# Editing a minibinder against a Methanofollis metalloprotease

A tryptophan, with its broad indole ring, marked the site on this Methanofollis metalloprotease. It sat on a strand beside a helical surface rich in leucine and phenylalanine. All structures and binding effects described here were predicted by computation, and none was measured.

Target: MEGGDDAETRRVLAFLGAEWRLADRFSLPAEAFLPVFFSMRFGGAWSYAAEGLRAVSVVKKTTVYEDDGKGATIEEIYLLVDPEVLSEEGAVARLEKCGEEPERLLVVRPSRVQVRVRRGVRVLVDPARREVSAGEVAGDVLTFEGPEAFAVAHEMEHLEAREVSGRRLWEFRFV

Starting minibinder: MIKLTKEEKKELFELLIKLTEKIFKTFKEYAKNSSFDAKNPEVQELIKLLKAVMKLFKIYFPDDF

Predicted structure:
């Protein structure tokens, strides 16, 4: 009856229903969760921009180890509603592909970012237990470090329709 | 509300799953740099389709939420 794709789709559909009920509880339109839906299916960060509503999803993967050394991967997907960058700290050079450019760009990204949000939702995906849960994050300021900070900075540039600031790699010019 | 037989519910469930998979795959290609803009009519169609599918799921499969 079920293939791998069918089982994954069923979990997404159950989550969609749960998230729309949570959207009502959080006073959020259902479309604010569109980035989360795509992060769950395809991974990575996603964003949605509308007049009066901006939403960003950011994925953090964590391995939790038991006493016997076995690890399990937990996915944390943060939904950031109407995010505003308050501060950026650190500088890490990263190689990123931006938009339609055929070349990768060497950009400098903060290693720590503070973001103010109108609402923050944390979605936990535990594949080993076959569970998906969501809850509101306490407070209106979230701090991201490392890869999550890079993702936030990248998505904020997209939301603001700015070009990615960076330098071309001299050795990787493709025609 | 139309009452469905057990077999019709099973067929509808599988159809809705396949439709949802197709919606996600099709509209992934219309996001620019993983970013959806509400002014894009393709994004509005995505939202409309997802809402319609979820409405059918709520009507016929309420126990799966």
């Amino acid at each position: 009856m079920e293939g791998g794709d069918d089982a994954e789709t069923r979990r997404v559909l159950a989550f969609l229903g749960a998230e729309w009920r949570l959207a009502d509880r959080f006073s959020l339109p259902a479309e604010a969760f569109l980035p989360v839906f795509f992060s769950m299916r395809f991974g990575g960060a996603w964003s949605y921009a509308a007049e009066g509503l901006r939403a960003v999803s950011v994925v953090k993967k964590t391995t939790v180890y038991e006493d016997d050394g076995k690890g399990a991967t937990i996915e944390e997907i943060y939904l950031l509603v109407d995010p505003e960058v308050l501060s950026e700290e650190g500088a890490v050079a990263r190689l990123e592909k931006c938009g339609e450019e055929p070349e990768r760009l060497l950009v400098v990204r903060p290693s720590r970012v503070q973001v103010r949000v109108r609402r923050g939702v944390r979605v936990l995906v535990d594949p080993a237990r076959r569970e998906v849960s969501a809850g509101e994050v306490a407070g209106d300021v979230l701090t991201f470090e490392g890869p999550e900070a890079f993702a936030v900075a990248h998505e904020m540039e997209h939301l603001e329709a700015r070009e990615v600031s960076g330098r071309r790699l001299w050795e990787f010019r493709f025609v | 509300m139309i009452k469905l037989t057990k077999e019709e519910k099973k067929e509808l469930f599988e159809l809705l799953i396949k439709l949802t998979e197709k919606i996600f795959k099709t509209f992934k290609e219309y996001a620019k740099n993983s970013s959806f803009d509400a002014k894009n009519p393709e994004v509005q169609e995505l939202i409309k389709l997802l809402k319609a599918v979820m409405k059918l799921f709520k009507i016929y499969f309420p126990d799966d939420f």

The 65-residue binder laid two helices against the target and paired a short strand with the one bearing that tryptophan, Trp46. Each round edited the incumbent, the best design so far, and was compared with it.

## Round 1: Phe36Leu, Phe65Leu

Phe36Leu and Phe65Leu made predicted binding weaker. On the binder's strand, Phe36 had touched target Leu34, Phe38, Trp46 and Tyr48. The smaller leucine reached only Phe38, though its backbone hydrogen bonds survived. Terminal Leu65 still met target Gly17. Thinner packing at position 36 may have contributed in this setting.

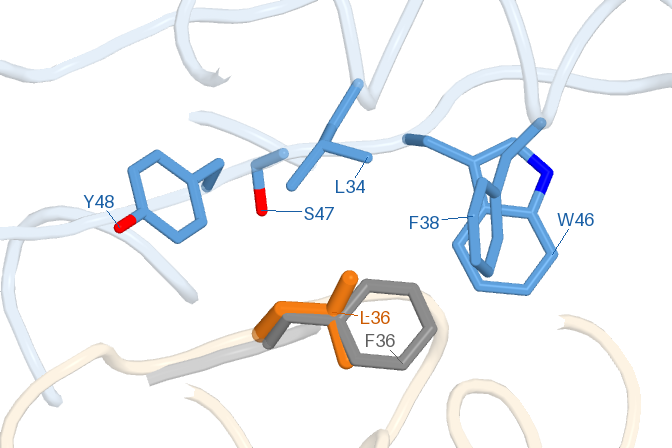
Phe36Leu near target Leu34, Phe38, Trp46 and Tyr48, with the old side chain gray, the new one orange and target residues blue. The close-ups each come from a single predicted structure, whose polar contacts are dashed; some don't hold up in repeat predictions, and the text doesn't count them.

## Round 2: Lys28Ile, Phe57Glu, Lys58Ile

With Lys28Ile, Phe57Glu and Lys58Ile, predicted binding was far weaker, and the binder could not be placed reliably. Lys28, in the first helix, had rested against target Phe42. In the second helix, Phe57 had covered target Leu13 and Lys58 had grazed target Trp20. A carboxylate facing leucine was a plausible liability.

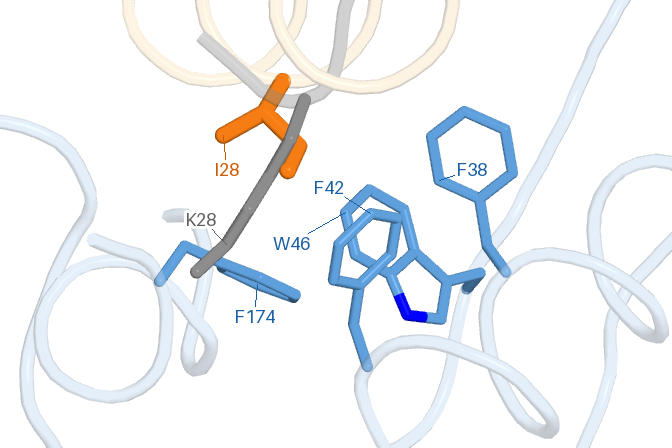
Lys28Ile with target Phe38, Phe42 and Trp46.

## Round 3: Ala38Phe, Leu46Asp

Ala38Phe with Leu46Asp gave much weaker predicted binding and no dependable pose. Ala38, just past the binder's strand, had fitted against target Tyr48 and Ala50, while Leu46 in the second helix had met target Leu34 and Phe38. Crowding at the first site or charge at the second could have been responsible.

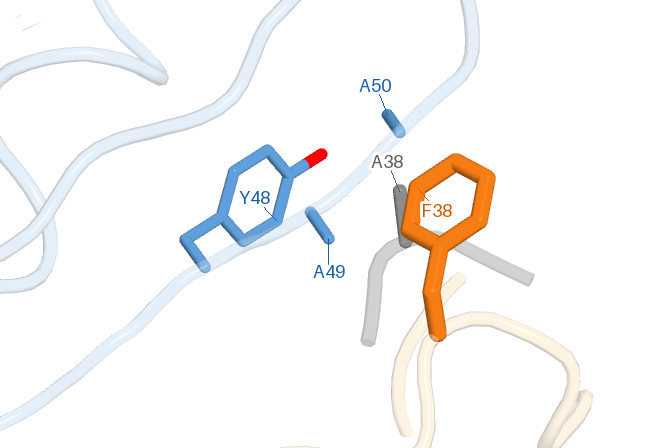
Ala38Phe beside target Tyr48, Ala49 and Ala50.

## Round 4: Phe13Trp, Ile17Thr

Predicted binding was weaker after Phe13Trp and Ile17Thr, both in the first helix. Tryptophan reached target Leu13, whereas phenylalanine had only brushed Arg10. The smaller, polar threonine gave up isoleucine's hold on target Thr9 and Leu13 and merely grazed Val12. Binder Phe24 also lost target Val12 and Leu16, suggesting that the helix sat less snugly.

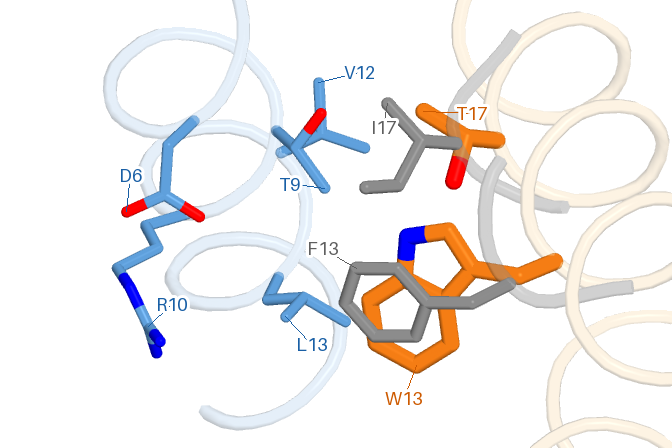
Ile17Thr and Phe13Trp near target Thr9, Arg10, Val12 and Leu13.

## Round 5: Phe24Glu, Ser34Pro, Asp64Ser

Phe24Glu, Ser34Pro and Asp64Ser left predicted binding far weaker, with no trustworthy placement. Phe24, in the first helix, had nestled among target Val12, Leu16, Phe37, Phe38 and Phe42, poor surroundings for a charge. Loop residue Ser34 had touched target Trp46 and bonded to the Ser47 backbone, a pairing proline could disrupt. Asp64 had lacked a steady partner.

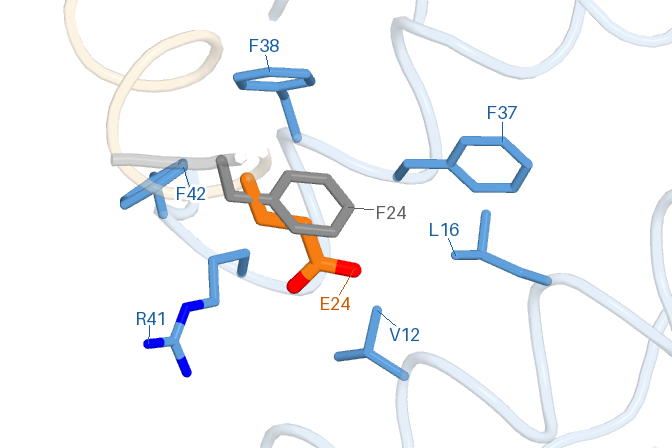
Phe24Glu, laid onto the earlier design's pose, among target Val12, Leu16, Phe37, Phe38 and Phe42.

## Round 6: Asn33Met, Phe36Asp

Asn33Met and Phe36Asp produced far weaker predicted binding, and the pose became uncertain. Loop residue Asn33 had touched target His158 and hydrogen-bonded to the Gly99 backbone, a role methionine's side chain was ill suited to fill. Aspartate at position 36 would have put charge into a hydrophobic patch, probably at a high cost in desolvation.

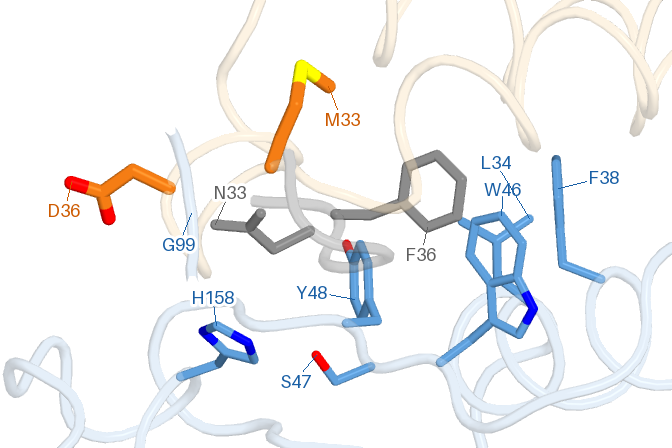
Phe36Asp and Asn33Met, laid onto the earlier design's pose, near target Phe38, Trp46, Gly99 and His158.

## Round 7: Glu14Asp, Gln44Glu, Leu46Ile

Under Glu14Asp, Gln44Glu and Leu46Ile, predicted binding was weaker. Asp14 gained a glancing contact with target Arg10, and Glu44 lost one with Tyr48. The clearest change was that Ile46 no longer held target Leu34 and Phe38. Isoleucine branches closer to the backbone than leucine, so shape may have mattered as well as hydrophobicity.

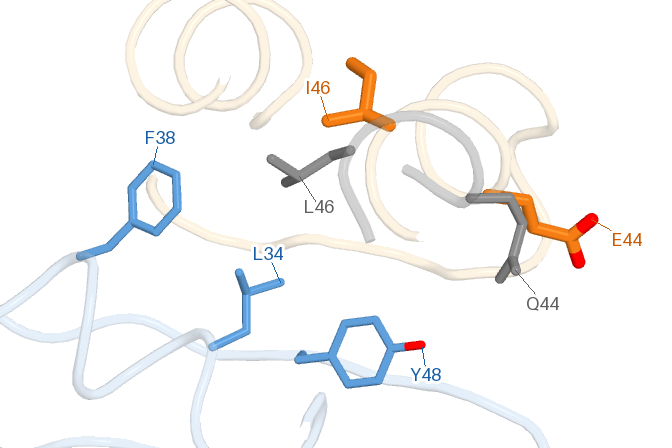
Leu46Ile and Gln44Glu with target Leu34, Phe38 and Tyr48.

## Round 8: Ile17Leu, Ala38Leu

Ile17Leu plus Ala38Leu made predicted binding much weaker and left the binder's position unresolved. Ile17 had lain against target Thr9 and Leu13. Ala38 had sat close to target Tyr48 and Ala50, its backbone bonded to Ala49. Together with round 3, this suggested little room for bulk there, although neither round isolated that edit.

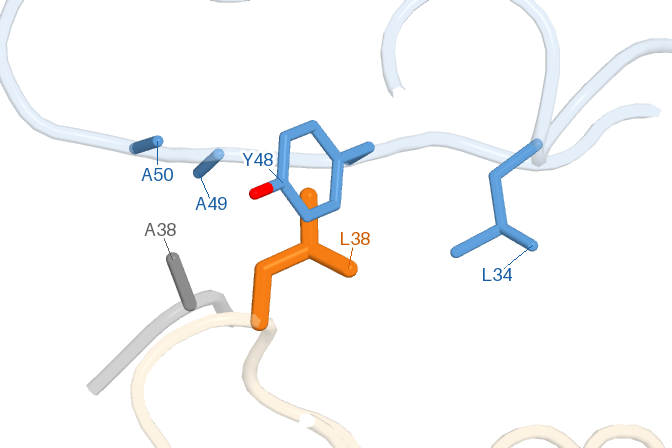
Ala38Leu, laid onto the earlier design's pose, beside target Tyr48, Ala49 and Ala50.

## Round 9: Lys28Arg, Ile47Thr

Predicted binding became far weaker with Lys28Arg and Ile47Thr, and no reliable complex emerged. Arginine kept the charge but changed the shape of the side chain facing target Phe42. Threonine reduced the nonpolar surface that Ile47, in the second helix, had offered target Glu31 and Tyr48. The old contacts did not readily explain so large a loss.

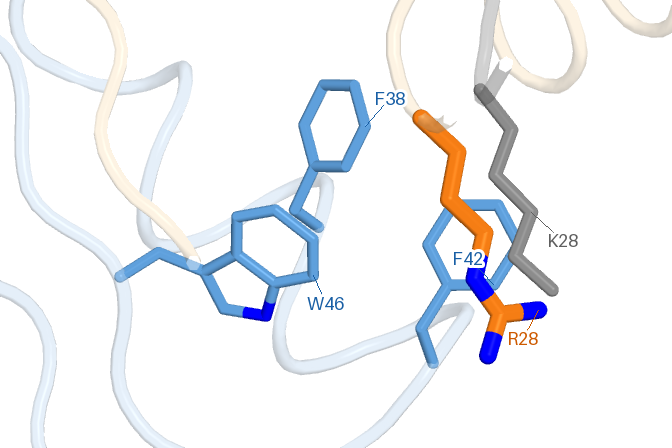
Lys28Arg near target Phe38, Phe42 and Trp46.

## Round 10: Ser35His, Asp37Ser

Ser35His and Asp37Ser, both on the binder's strand, made predicted binding stronger. Histidine kept serine's hydrogen bond to target Ser47 and added ring contacts with His158 and Leu159, a likely source of the gain. Ser37 skimmed target Ala49, as aspartate had. Elsewhere, binder Phe13 gained target Thr9 and Val12, while binder Glu21 lost its salt bridge to Arg41. This design became the incumbent.

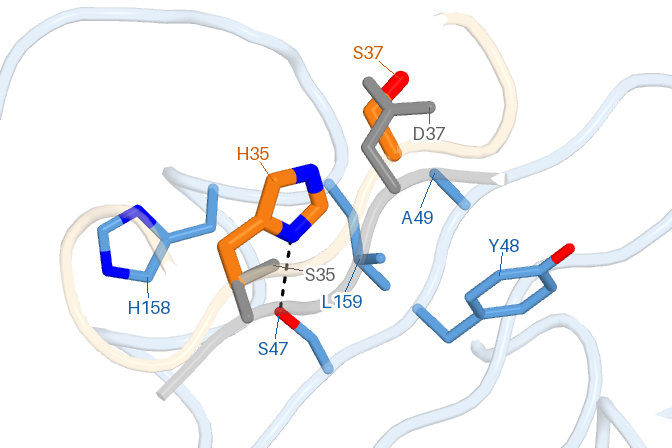
Ser35His and Asp37Ser with target Ser47, Ala49, His158 and Leu159.

## Round 11: Phe13Leu, Phe27Met, Phe36Leu

With Phe13Leu, Phe27Met and Phe36Leu, predicted binding was stronger. Binder Leu13 kept target Thr9 and Leu13 but released Val12, which binder Ile17 picked up. Flexible Met27, in the first helix, reached target Leu34 as well as Phe38. Leu36 held target Phe38 and Tyr48 but lost Leu34 and Trp46. Binder Lys10 gained a salt bridge to target Asp6.

Phe36Leu had also appeared in the weaker design of round 1, so its effect seemed to depend on context, with Met27 perhaps covering space it vacated. All three edits entered the new incumbent.

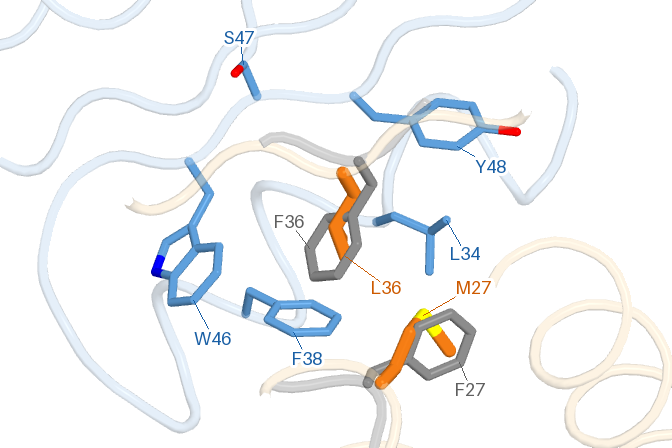
Phe36Leu and Phe27Met near target Leu34, Phe38, Trp46 and Tyr48.

## Round 12: Met27Gln, Asp64Leu

Met27Gln and Asp64Leu left predicted binding far weaker. Polar Gln27 retained target Phe38 but lost Leu34. In the binder's tail, Asp64 had by now formed a salt bridge with target Arg10. Leucine could not make it, though contacts with target Leu13 and Arg21 remained. Neighboring Phe65 also lost target Leu13 and Leu16, suggesting a loosened tail.

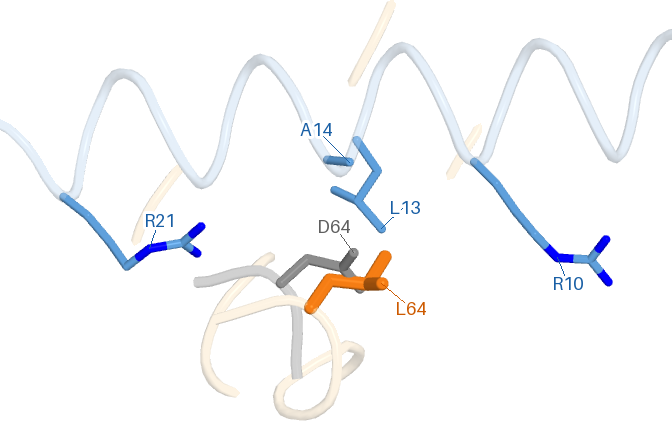
Asp64Leu with target Arg10, Leu13 and Arg21.

## Round 13: Phe24Glu, Lys28Trp, Leu36His

Phe24Glu, Lys28Trp and Leu36His yielded much weaker predicted binding without a credible pose. Phe24 had met target Phe37, Phe38, Arg41 and Phe42; Lys28 had lain along Phe42 and Trp46; and Leu36 had touched Phe38 and Tyr48. Adding charge, bulk and polarity together probably disrupted the fit to this aromatic cluster.

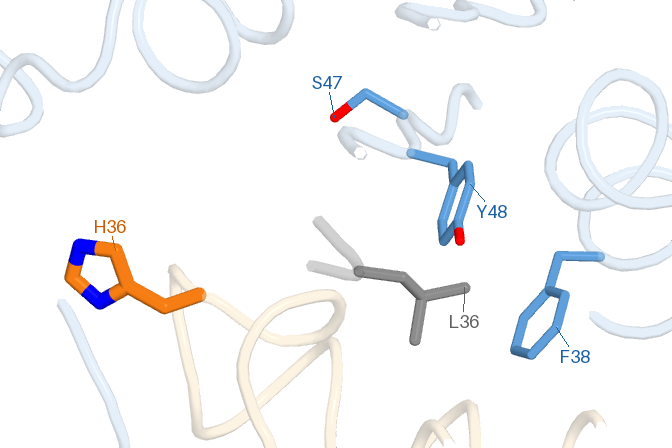
Leu36His, laid onto the earlier design's pose, near target Phe38, Ser47 and Tyr48.

## Round 14: His35Ser, Ile47Val, Phe61Pro

After His35Ser, Ile47Val and Phe61Pro, predicted binding was far weaker, and the binder adopted a different pose. Ser35 lost histidine's contacts with target Ser47 and His158, and Val47 lost isoleucine's with Glu31, Leu34 and Tyr48. Phe61 had covered target Leu13, but Pro61 lay against Trp46. Shrinking these side chains together may have undermined the original arrangement.

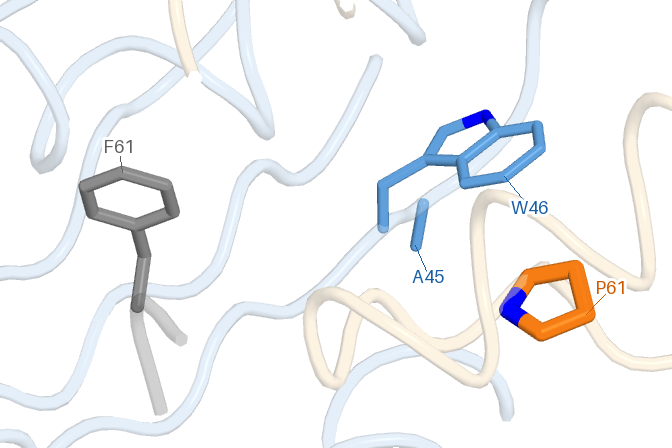
Phe61Pro near target Ala45 and Trp46, with the old binder laid onto the new pose.

## Round 15: Ile17Leu, Met27Phe, Met54Ile

Ile17Leu, Met27Phe and Met54Ile resulted in weaker predicted binding. Leu17 only grazed target Val12, which isoleucine had held. Phe27 kept target Leu34 and Phe38, and Ile54 in the second helix kept Trp20. However, binder Leu36 lost target Tyr48, and the salt bridge from Lys10 to target Asp6 disappeared. Altered shapes may have disturbed neighboring contacts.

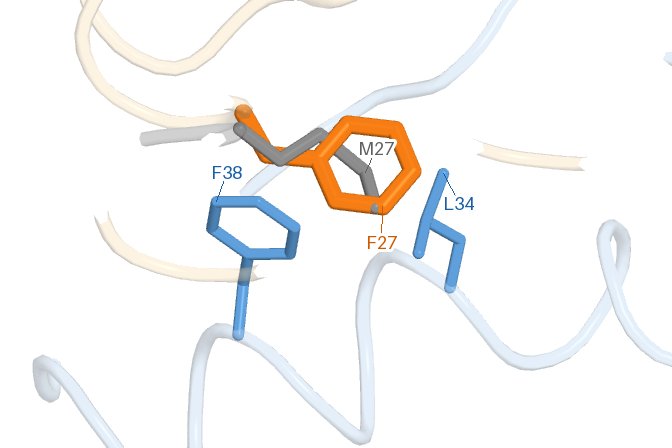
Met27Phe against target Leu34 and Phe38.

## Round 16: Ile17Ser, Lys28Glu

Predicted binding was much weaker with Ile17Ser and Lys28Glu, and no convincing placement remained. Serine removed most of the nonpolar side chain facing target Val12. Glutamate, shorter than lysine, would have brought negative charge near the rings of target Phe42 and Trp46. Either change could have unseated the first helix.

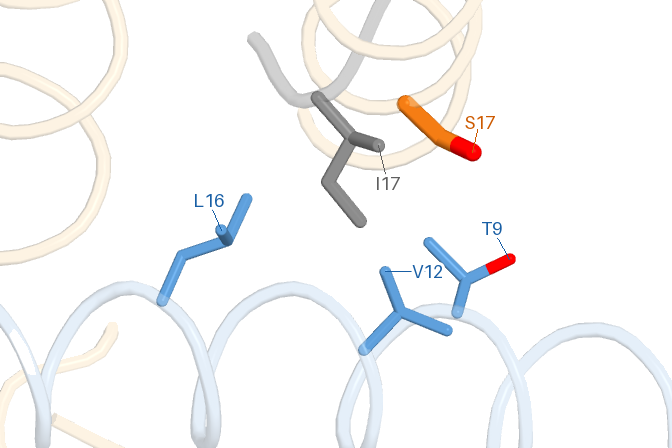
Ile17Ser near target Thr9, Val12 and Leu16.

## Round 17: Lys10Met, Ala31Leu

Lys10Met with Ala31Leu led to far weaker predicted binding. Methionine forfeited the salt bridge to target Asp6 and only brushed Thr9. In the binder's loop, Ala31 had fitted against target Trp46, whereas leucine made only light contacts with Phe38, Trp46 and Glu100. Binder Asn33 and Ser34 lost hydrogen bonds to target His158 and Ala45, respectively. Despite new contacts nearby, the added bulk may have displaced the loop.

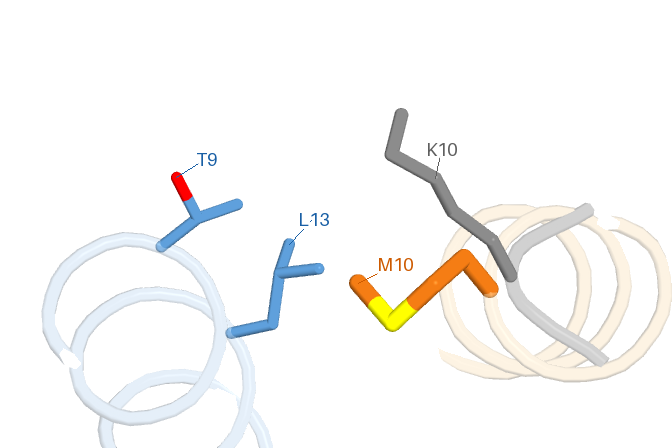
Lys10Met with target Thr9 and Leu13, the old binder laid onto the new pose.

## Round 18: Phe24Lys, Met27Ile

Phe24Lys and Met27Ile gave far weaker predicted binding and an unreliable pose. Lysine replaced the ring that had met target Phe37, Phe38 and Phe42, and would have brought like charge near Arg41. Isoleucine lacked the flexible reach of Met27 toward target Leu34 and Phe38. With rounds 5 and 13, this suggested that position 24 tolerated neither charge.

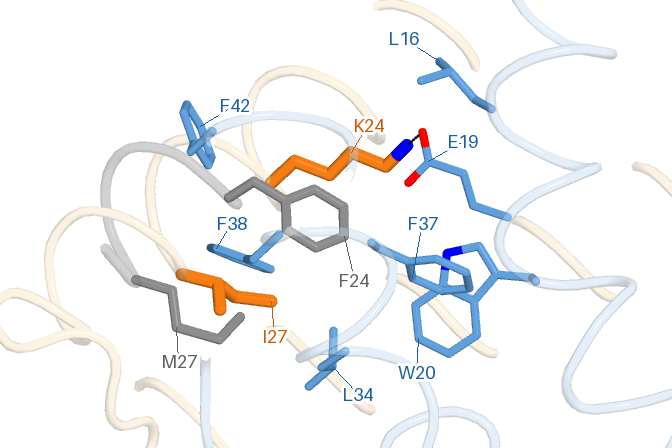
Phe24Lys and Met27Ile near target Leu34, Phe37, Phe38 and Phe42.

## The final design and what the target wanted

The best design came from round 11 and carried Phe13Leu, Phe27Met, Ser35His, Phe36Leu and Asp37Ser. Its modelled interface was confident, and its predicted binding was far stronger than that of the starting design.

Final minibinder: MIKLTKEEKKELLELLIKLTEKIFKTMKEYAKNSHLSAKNPEVQELIKLLKAVMKLFKIYFPDDF

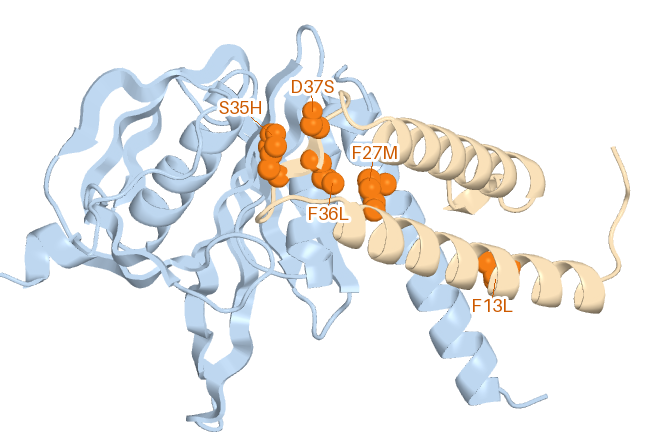
The final complex, with the target pale blue, the binder pale orange and side chains that differ from the start as orange spheres.

Because edits always came in groups, the preferences of individual positions remained inferences. The predictions favored a hydrophobic center around target Phe38, with an aromatic ring at binder position 24, methionine at 27 and leucine beside it at 36. They also favored backbone pairing with target Ser47 and Ala49, histidine at binder position 35 reaching target His158, and small alanines at binder positions 31 and 38.

Around that center, the favored design kept Lys28 along target Phe42 and Trp46, isoleucines at binder positions 17 and 47, and leucine at 46. Binder Met54 met target Trp20, and binder Phe57, Phe61 and Phe65 covered target Leu13. Salt bridges joined binder Lys10, Lys51 and Asp64 to target Asp6, Glu31 and Arg10, respectively.

The predictions argued against charged or polar groups at binder positions 24, 27 and 36, bulk at 31 and 38, and removing the salt bridges of Lys10 and Asp64. Even conservative swaps at 17, 28, 46 and 47 appeared only in designs with weaker predicted binding.